# Mutating a nanobody against a Desulfobulbus gamma-glutamylcyclotransferase family protein

The target was a gamma-glutamylcyclotransferase family protein from Desulfobulbus, or possibly one domain of it, and the binder was a 120-residue nanobody.

Target sequence: MNQFLFVYGTLKQGFPNHSLMKGAYCIGAGHTARKFAMYKHVVPYVIKGQAVTHIHGEVYSIHPSMLETLDLFEGNPVWNCRELVDVVLDADASQVSAWMYFSDTAVGDLVESGVYTRD

Starting nanobody: QVQLQESGGGLVQPGGSLRLSCAASGSTFTPRLMGWYRQDPGKGRELVALINDRGRTLYAGSVKGRFTISRDNAKNTVYLEMSSLKPEDTAVYYCNAWIRVSGDDYEEFWGQGTQVTVSS

Here is the predicted structure of the unmutated complex.
Amino acid sequence: MNQFLFVYGTLKQGFPNHSLMKGAYCIGAGHTARKFAMYKHVVPYVIKGQAVTHIHGEVYSIHPSMLETLDLFEGNPVWNCRELVDVVLDADASQVSAWMYFSDTAVGDLVESGVYTRD
Amino acid sequence: QVQLQESGGGLVQPGGSLRLSCAASGSTFTPRLMGWYRQDPGKGRELVALINDRGRTLYAGSVKGRFTISRDNAKNTVYLEMSSLKPEDTAVYYCNAWIRVSGDDYEEFWGQGTQVTVSS
Repeated sequence: MNQFLFVYGTLKQGFPNHSLMKGAYCIGAGHTARKFAMYKHVVPYVIKGQAVTHIHGEVYSIHPSMLETLDLFEGNPVWNCRELVDVVLDADASQVSAWMYFSDTAVGDLVESGVYTRD
Repeated sequence: QVQLQESGGGLVQPGGSLRLSCAASGSTFTPRLMGWYRQDPGKGRELVALINDRGRTLYAGSVKGRFTISRDNAKNTVYLEMSSLKPEDTAVYYCNAWIRVSGDDYEEFWGQGTQVTVSS
């Protein structure tokens, strides 16, 4: 059974690591219902324990085996942890429960908008 | 330029063993992920095993307990020890790696494939 994944960083369409999402189906753009903190050095990091802004990104329908591969790539649970969060879809304001990767440590500057760009 | 160089395939009897190797060259970065996929003619590639740069592993259910993946980060090399081989393990085995190519970019690389044939 497919699950949902919310991506906000380099896995997004048009970003360097998007090819890891090969085989996933994009449901649409959205933002987290809860507030978190996004930091950026080279890549973005999102911290659970700081409520700064809604995080913007994309929701994908993915096969459970893809989650296992992404966990290896993200270093779950040692480097990053994933947690189910509510995401509000931009198109119709509906909510879905989606997996999201969080970092234990912040590196770089706060991204006040909650939107990762490559500049 | 990054290249993946495979070795160790061949013909083996059921119950036999093989060891596959794959070395990544042409990059100064340690591969984030390395591993093996396999493919029957006319089908898509299926995961066999993956190992990340910290030694965490993932195995397909069909090979768990029979295959062991390991890596040597100093040599950017991944190994697959295959034991208790069955005819259904017959496939072309492809080395796979995810390697940083620039500051925030990783790319997926594939080897040329090596044939493993399990037949009496």

The site on the target comprised helical residues S19, L20, E68, T69 and L72 to E74, together with loop residues T10, P16, N17, V42, V43, G75 to P77, Y116 and R118. Numbering ran sequentially along each chain and followed no antibody scheme.

Nothing was measured, and all structures and effects on binding were computed. Each trial mutated the best design so far, termed the parent, and was compared with it. The starting nanobody could not be placed on the target with confidence.

## 1. R32->L

R32->L in the binder's CDR1 was expected to lower affinity for the target. The mutation exchanged a long, charged hydrogen-bond donor for a hydrophobic side chain. Neither design had a reliable pose, so contacts could not explain the result, and R32 was kept.

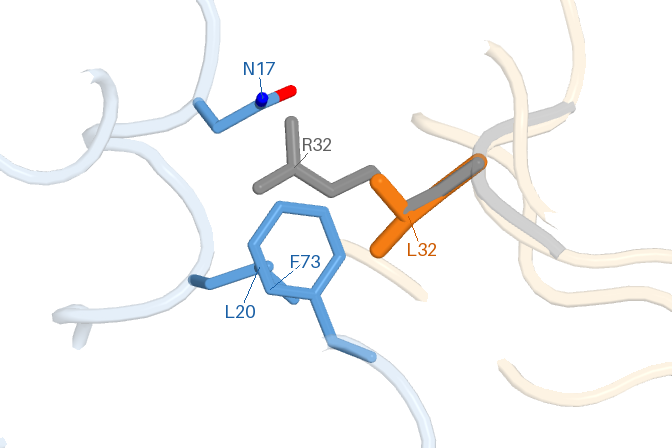
R32->L near target N17, L20 and F73, with the old binder laid onto the new pose, the old side chain in gray, the new in orange and target residues in blue. Dashes in these pictures mark polar contacts in a single prediction; some don't hold up in repeat predictions, and the text doesn't count them.

## 2. G103->V

The G103->V variant, altered in CDR3, was predicted to bind about as well as the parent. Valine rested against target V42, a reasonable hydrophobic pairing, whereas the glycine design had no dependable placement. The contact brought no clear advantage, and the parent stood.

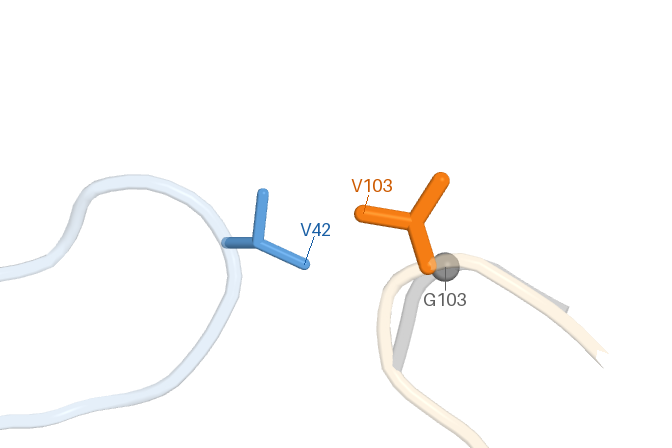
G103->V beside target V42.

## 3. L33->E

With L33->E installed in CDR1, the nanobody was predicted to be an inferior binder. Glutamate put a charge in place of a hydrocarbon side chain, which is costly if the position becomes buried. With both poses uncertain, this remained conjecture, and L33 stayed.

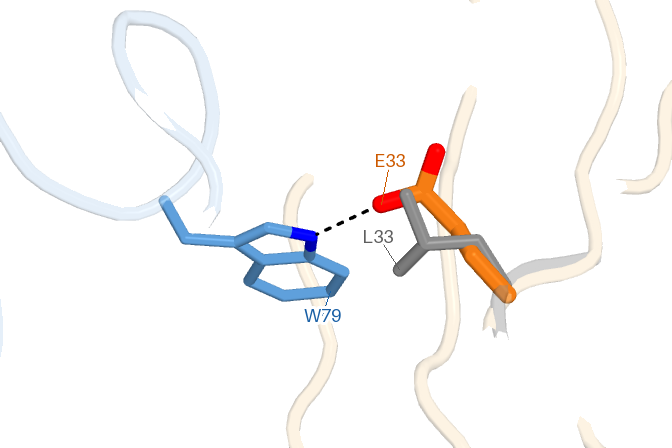
L33->E near target W79, with the old binder laid onto the new pose.

## 4. G103->P

The mutation G103->P was made in CDR3, and the computed outcome was an improvement in binding. The nanobody now had a credible pose, in which proline only grazed target V42. Since valine had made a fuller contact without benefit, the gain probably arose from proline restricting the loop's backbone. This variant became the parent.

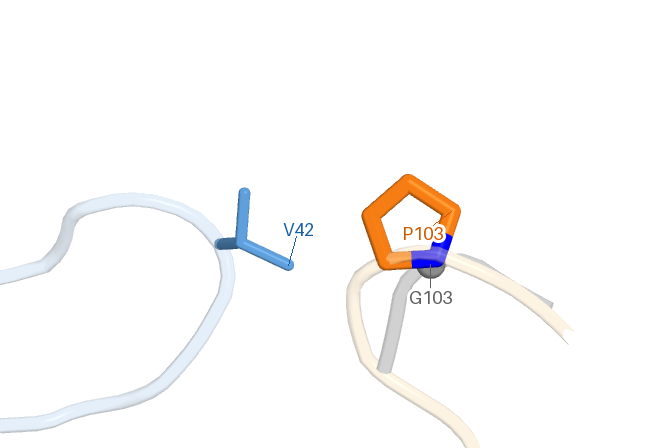
G103->P beside target V42.

## 5. R56->K

For the R56->K variant in CDR2, predicted affinity declined. Arginine had lain at the edge of the interface, brushing target L72 and G75, and with lysine the pose became uncertain. The charge was conserved, and such marginal contacts did little to explain the decline. The mutation was set aside.

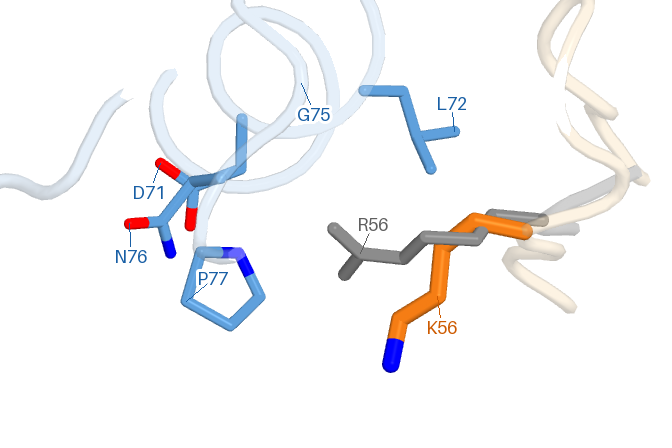
R56->K with target D71, L72, G75, N76 and P77.

## 6. Y106->V

Y106->V in CDR3 was expected to lower affinity sharply. Tyrosine had lain against target N17 and F73 while its backbone hydrogen-bonded to N17. The variant could not be placed reliably, perhaps because a short, branched side chain could not cover the same surface. Y106 was retained.

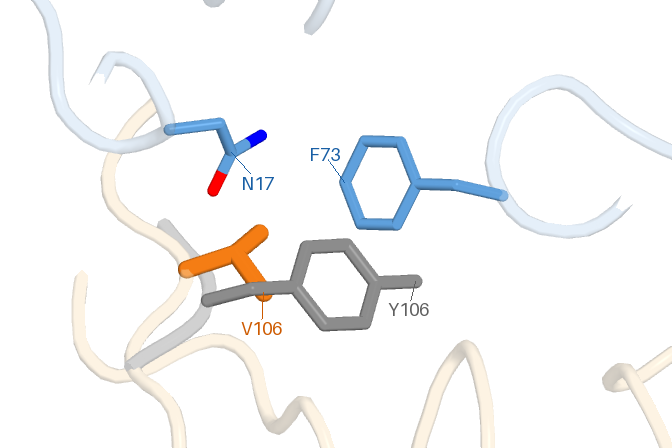
Y106->V with target N17 and F73.

## 7. W98->L

The W98->L variant, also altered in CDR3, was predicted to bind far worse than the parent. Tryptophan had covered the target's helical S19 and L20, and leucine left the nanobody without a settled pose. Hydrophobicity alone was apparently insufficient, and the breadth of the indole ring may have mattered. W98 remained.

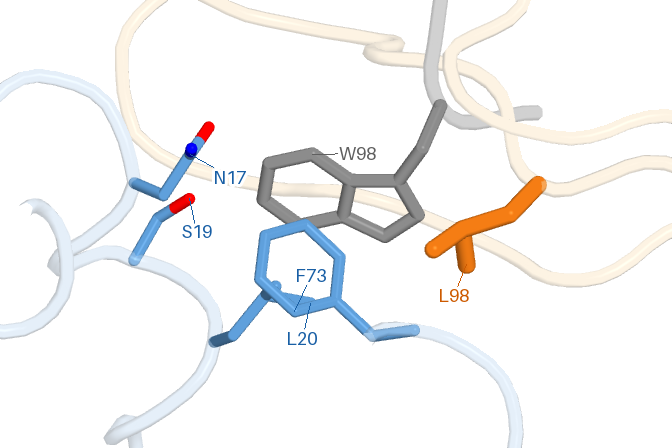
W98->L with target N17, S19, L20 and F73.

## 8. R54->Y

With R54->Y installed in CDR2, the nanobody was predicted to be a superior binder. Arginine had made no persistent contact with the target, whereas tyrosine settled against loop residues N76 and P77. Aromatic rings pair well with proline, and this added surface plausibly accounted for the gain. The mutation was carried forward alongside P103.

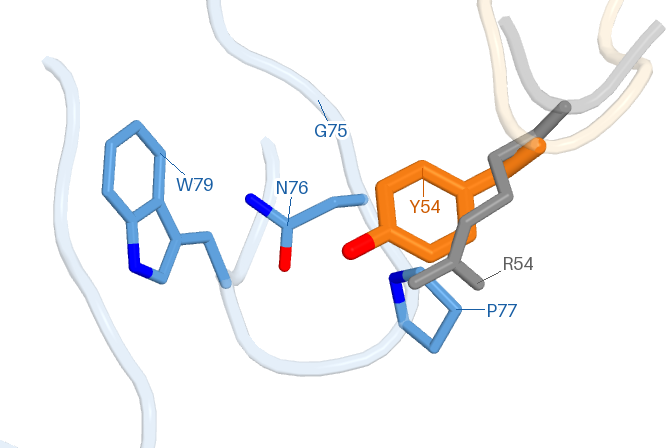
R54->Y with target G75, N76, P77 and W79.

## 9. N52->D and L58->I

Two mutations were made in CDR2, N52->D and L58->I, and the computed outcome was a steep decline in binding. N52 had touched target L72 and hydrogen-bonded to its backbone, while L58 had rested on E68 and L72. The variant had no trustworthy pose. Aspartate lacks the amide group that can donate to a backbone carbonyl, and isoleucine branches differently from leucine, so either could have been responsible. Both were discarded.

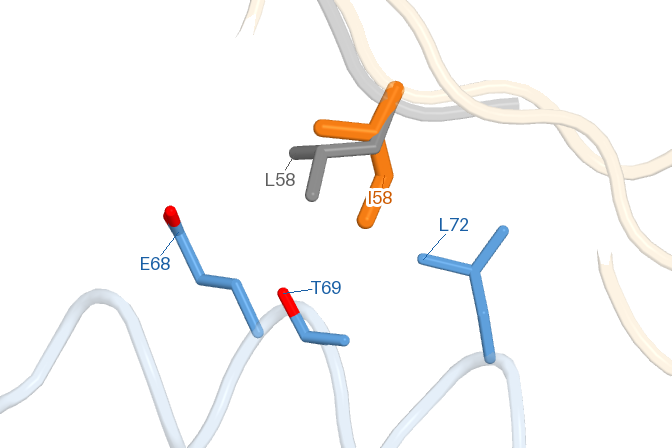
L58->I near target E68, T69 and L72, with the variant laid onto the earlier design's pose.

## 10. L50->P

For the L50->P variant in CDR2, predicted affinity fell steeply. Leucine had touched target T69 and L72 only lightly, yet the pose became uncertain without it. Proline may have distorted the strand leading into CDR2, in addition to removing those small contacts. The parent was unchanged.

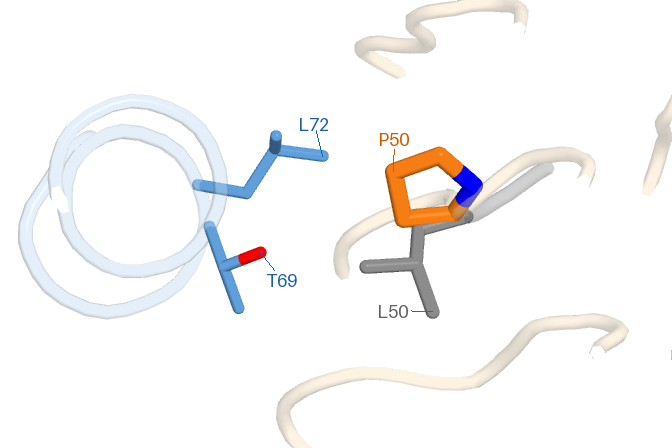
L50->P near target T69 and L72, with the variant laid onto the earlier design's pose.

## 11. D105->Y and Y106->M

Together, D105->Y and Y106->M in CDR3 were expected to leave affinity essentially intact. Tyrosine at 105 lay against target P16, as aspartate had. Methionine at 106 kept the backbone hydrogen bond to N17 and the contact with F73, although it no longer rested against N17. A long, nonpolar side chain thus seemed an adequate substitute at 106, unless the other mutation masked a cost. Neither was adopted.

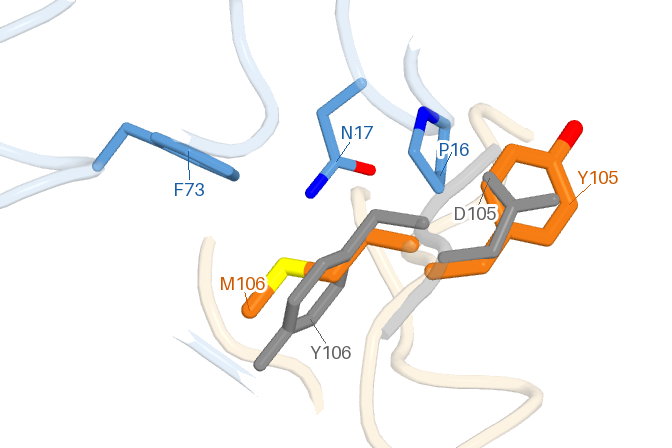
D105->Y and Y106->M with target P16, N17 and F73.

## 12. R56->K and D105->T

The variant combining R56->K in CDR2 with D105->T in CDR3 was predicted to bind far better than the parent. Arginine had skimmed target D71, L72 and N76, whereas lysine skimmed only L72. Threonine preserved the contact with P16, and the binder's Y54 gained a hydrogen bond to the backbone of target N76.

The shorter lysine may have given Y54 room, or neutral threonine may have suited the nonpolar P16 better than aspartate did. However, R56->K alone had been unfavorable in an earlier parent lacking Y54, and D105->T was not tested separately, so neither could be credited individually. Both passed into the new parent.

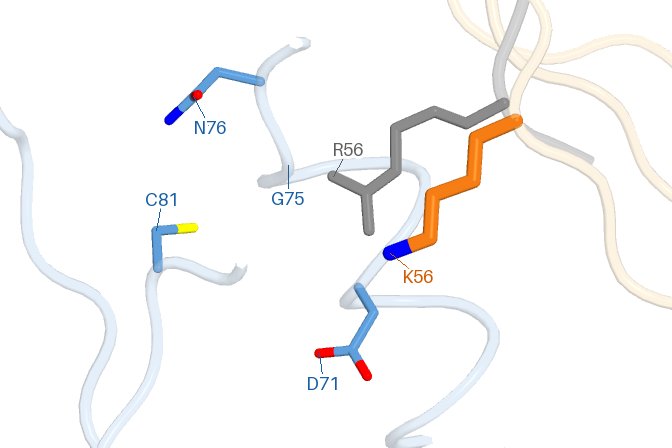
R56->K with target D71, G75, N76 and C81.

## 13. L50->D and D104->Q

With L50->D in CDR2 and D104->Q in CDR3, the nanobody was predicted to be a much poorer binder. L50 had rested on target T69. D104 had formed a salt bridge with R118, contacted V42 and hydrogen-bonded through its backbone to N17. No reliable pose remained. Glutamine removed the charge needed for the salt bridge, while aspartate brought a charge into a previously hydrophobic contact. Their effects could not be separated, and both were rejected.

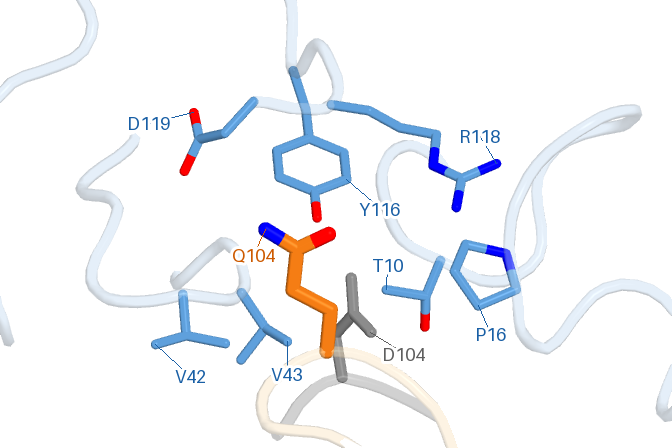
D104->Q with target T10, P16, V42, V43, Y116, R118 and D119.

## 14. N52->M and T105->E

The mutations N52->M in CDR2 and T105->E in CDR3 were made together, and the computed outcome was a large decline in binding. The variant's placement was uncertain. Methionine could not reproduce the hydrogen bond from N52 to the backbone of target L72, and glutamate returned a negative charge to the position that had touched P16. Both replacements of N52 had therefore accompanied large predicted losses, though neither was isolated. The parent was kept.

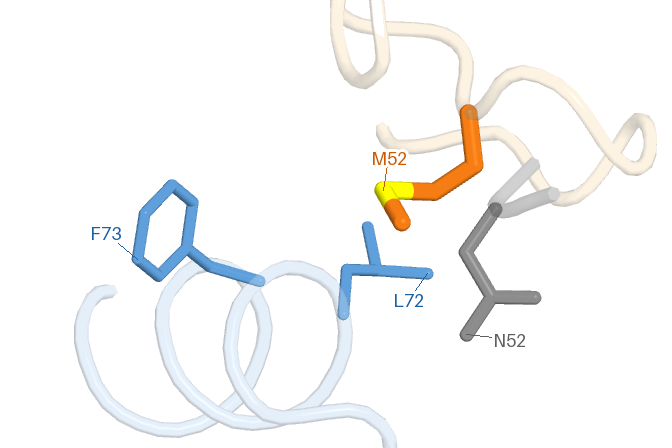
N52->M with target L72 and F73.

## 15. L33->I and W98->D

For the variant carrying L33->I in CDR1 and W98->D in CDR3, predicted affinity dropped sharply. L33 had nestled against target L72 and F73, and W98 against L20, but the variant could not be positioned with confidence. Aspartate was a poor chemical match for L20, and even leucine at 98 had been very unfavorable. Losing tryptophan could thus have sufficed, leaving the effect of isoleucine unknown. Neither mutation was retained.

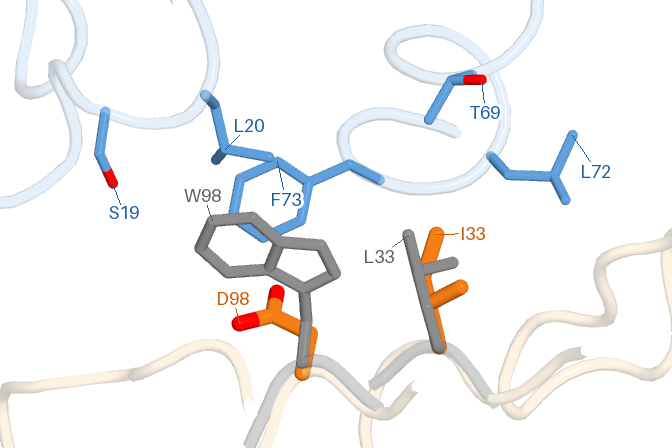
L33->I and W98->D near target S19, L20, T69, L72 and F73, with the variant laid onto the earlier design's pose.

## 16. Y106->R

Y106->R in CDR3 was expected to lower affinity greatly. Arginine kept both the backbone hydrogen bond to target N17 and the contact with F73, so the contacts themselves did not explain the loss. Given the apparent tolerance of methionine, one possibility was the cost of partly burying a charge beside F73. Tyrosine stayed in place.

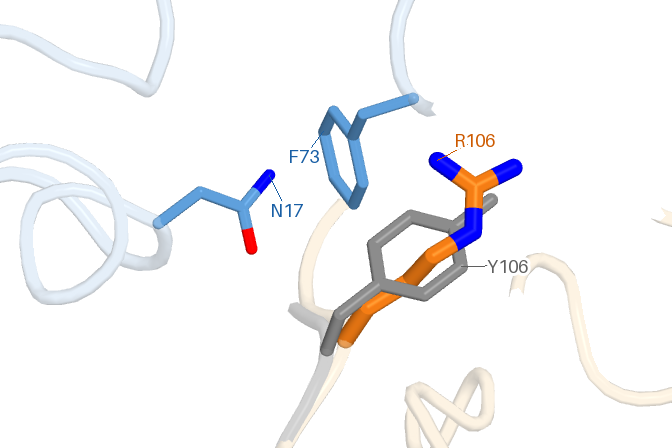
Y106->R with target N17 and F73.

## 17. L33->W and Y106->I

The variant with L33->W in CDR1 and Y106->I in CDR3 was predicted to bind far worse than the parent. Both original residues had contacted target F73, with L33 also touching L72 and Y106 bonding through its backbone to N17. The variant lacked a convincing pose. Tryptophan may have crowded the helix, while isoleucine shared the branching of the unfavorable valine at 106. Either could have caused the loss, and both were dropped.

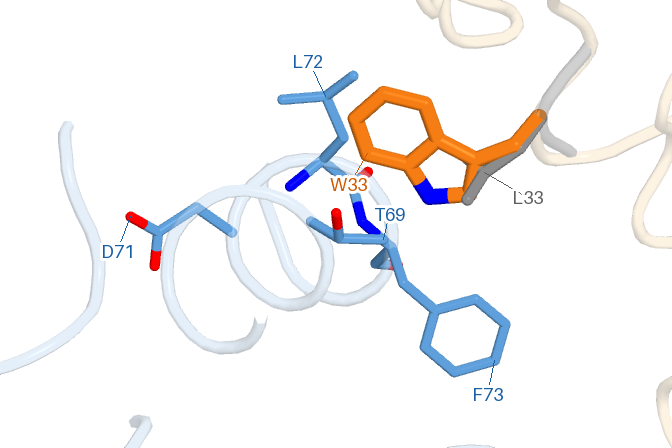
L33->W near target T69, D71, L72 and F73, with the variant laid onto the earlier design's pose.

## The final design and what the target favored

The best design overall came from trial 12 and carried R54->Y, R56->K, G103->P and D105->T. It had a confidently modelled interface and was predicted to bind far better than the starting nanobody.

Final nanobody: QVQLQESGGGLVQPGGSLRLSCAASGSTFTPRLMGWYRQDPGKGRELVALINDYGKTLYAGSVKGRFTISRDNAKNTVYLEMSSLKPEDTAVYYCNAWIRVSPDTYEEFWGQGTQVTVSS

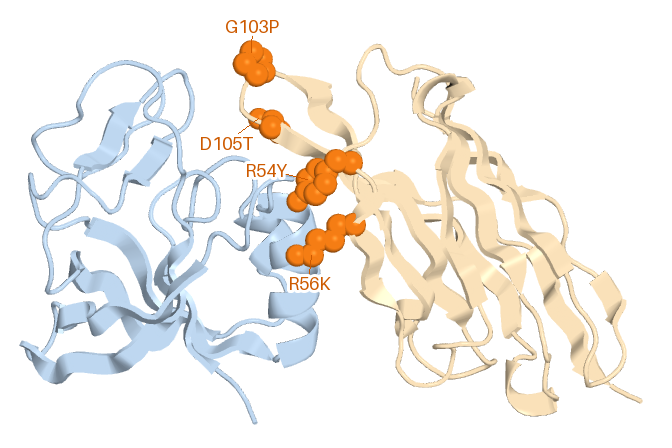
The final complex, with the target in pale blue, the binder in pale orange and side chains that differ from the start as orange spheres.

The predictions favored a binder that covered the target's helical L72 and F73 with hydrophobic side chains and hydrogen-bonded to the nearby backbone. The binder's L33, L58 and Y106 covered this pair, with L50 on neighboring T69. R32 lay against F73 and bonded to the backbone of F73 and G75, while the amide of N52 bonded to that of L72. In the adjoining target loop, N76 and P77 suited an aromatic residue at binder position 54.

In CDR3, the predictions favored a broad tryptophan at 98 against target L20, a rigid proline at 103, and a long, uncharged side chain at 106. The backbones of D104 and Y106 engaged target N17, and D104 offered an acidic partner to R118, although its contribution was never isolated. Threonine at 105, against P16, was supported only in combination with K56.

The predictions argued against replacing R32 with leucine, shrinking W98, introducing proline at 50, placing a charge at 33, or using valine or arginine at 106. On weaker evidence from paired mutations, they also discouraged losing the amide at 52 or the negative charge at 104, placing an acid at 50, and adding bulk at 33.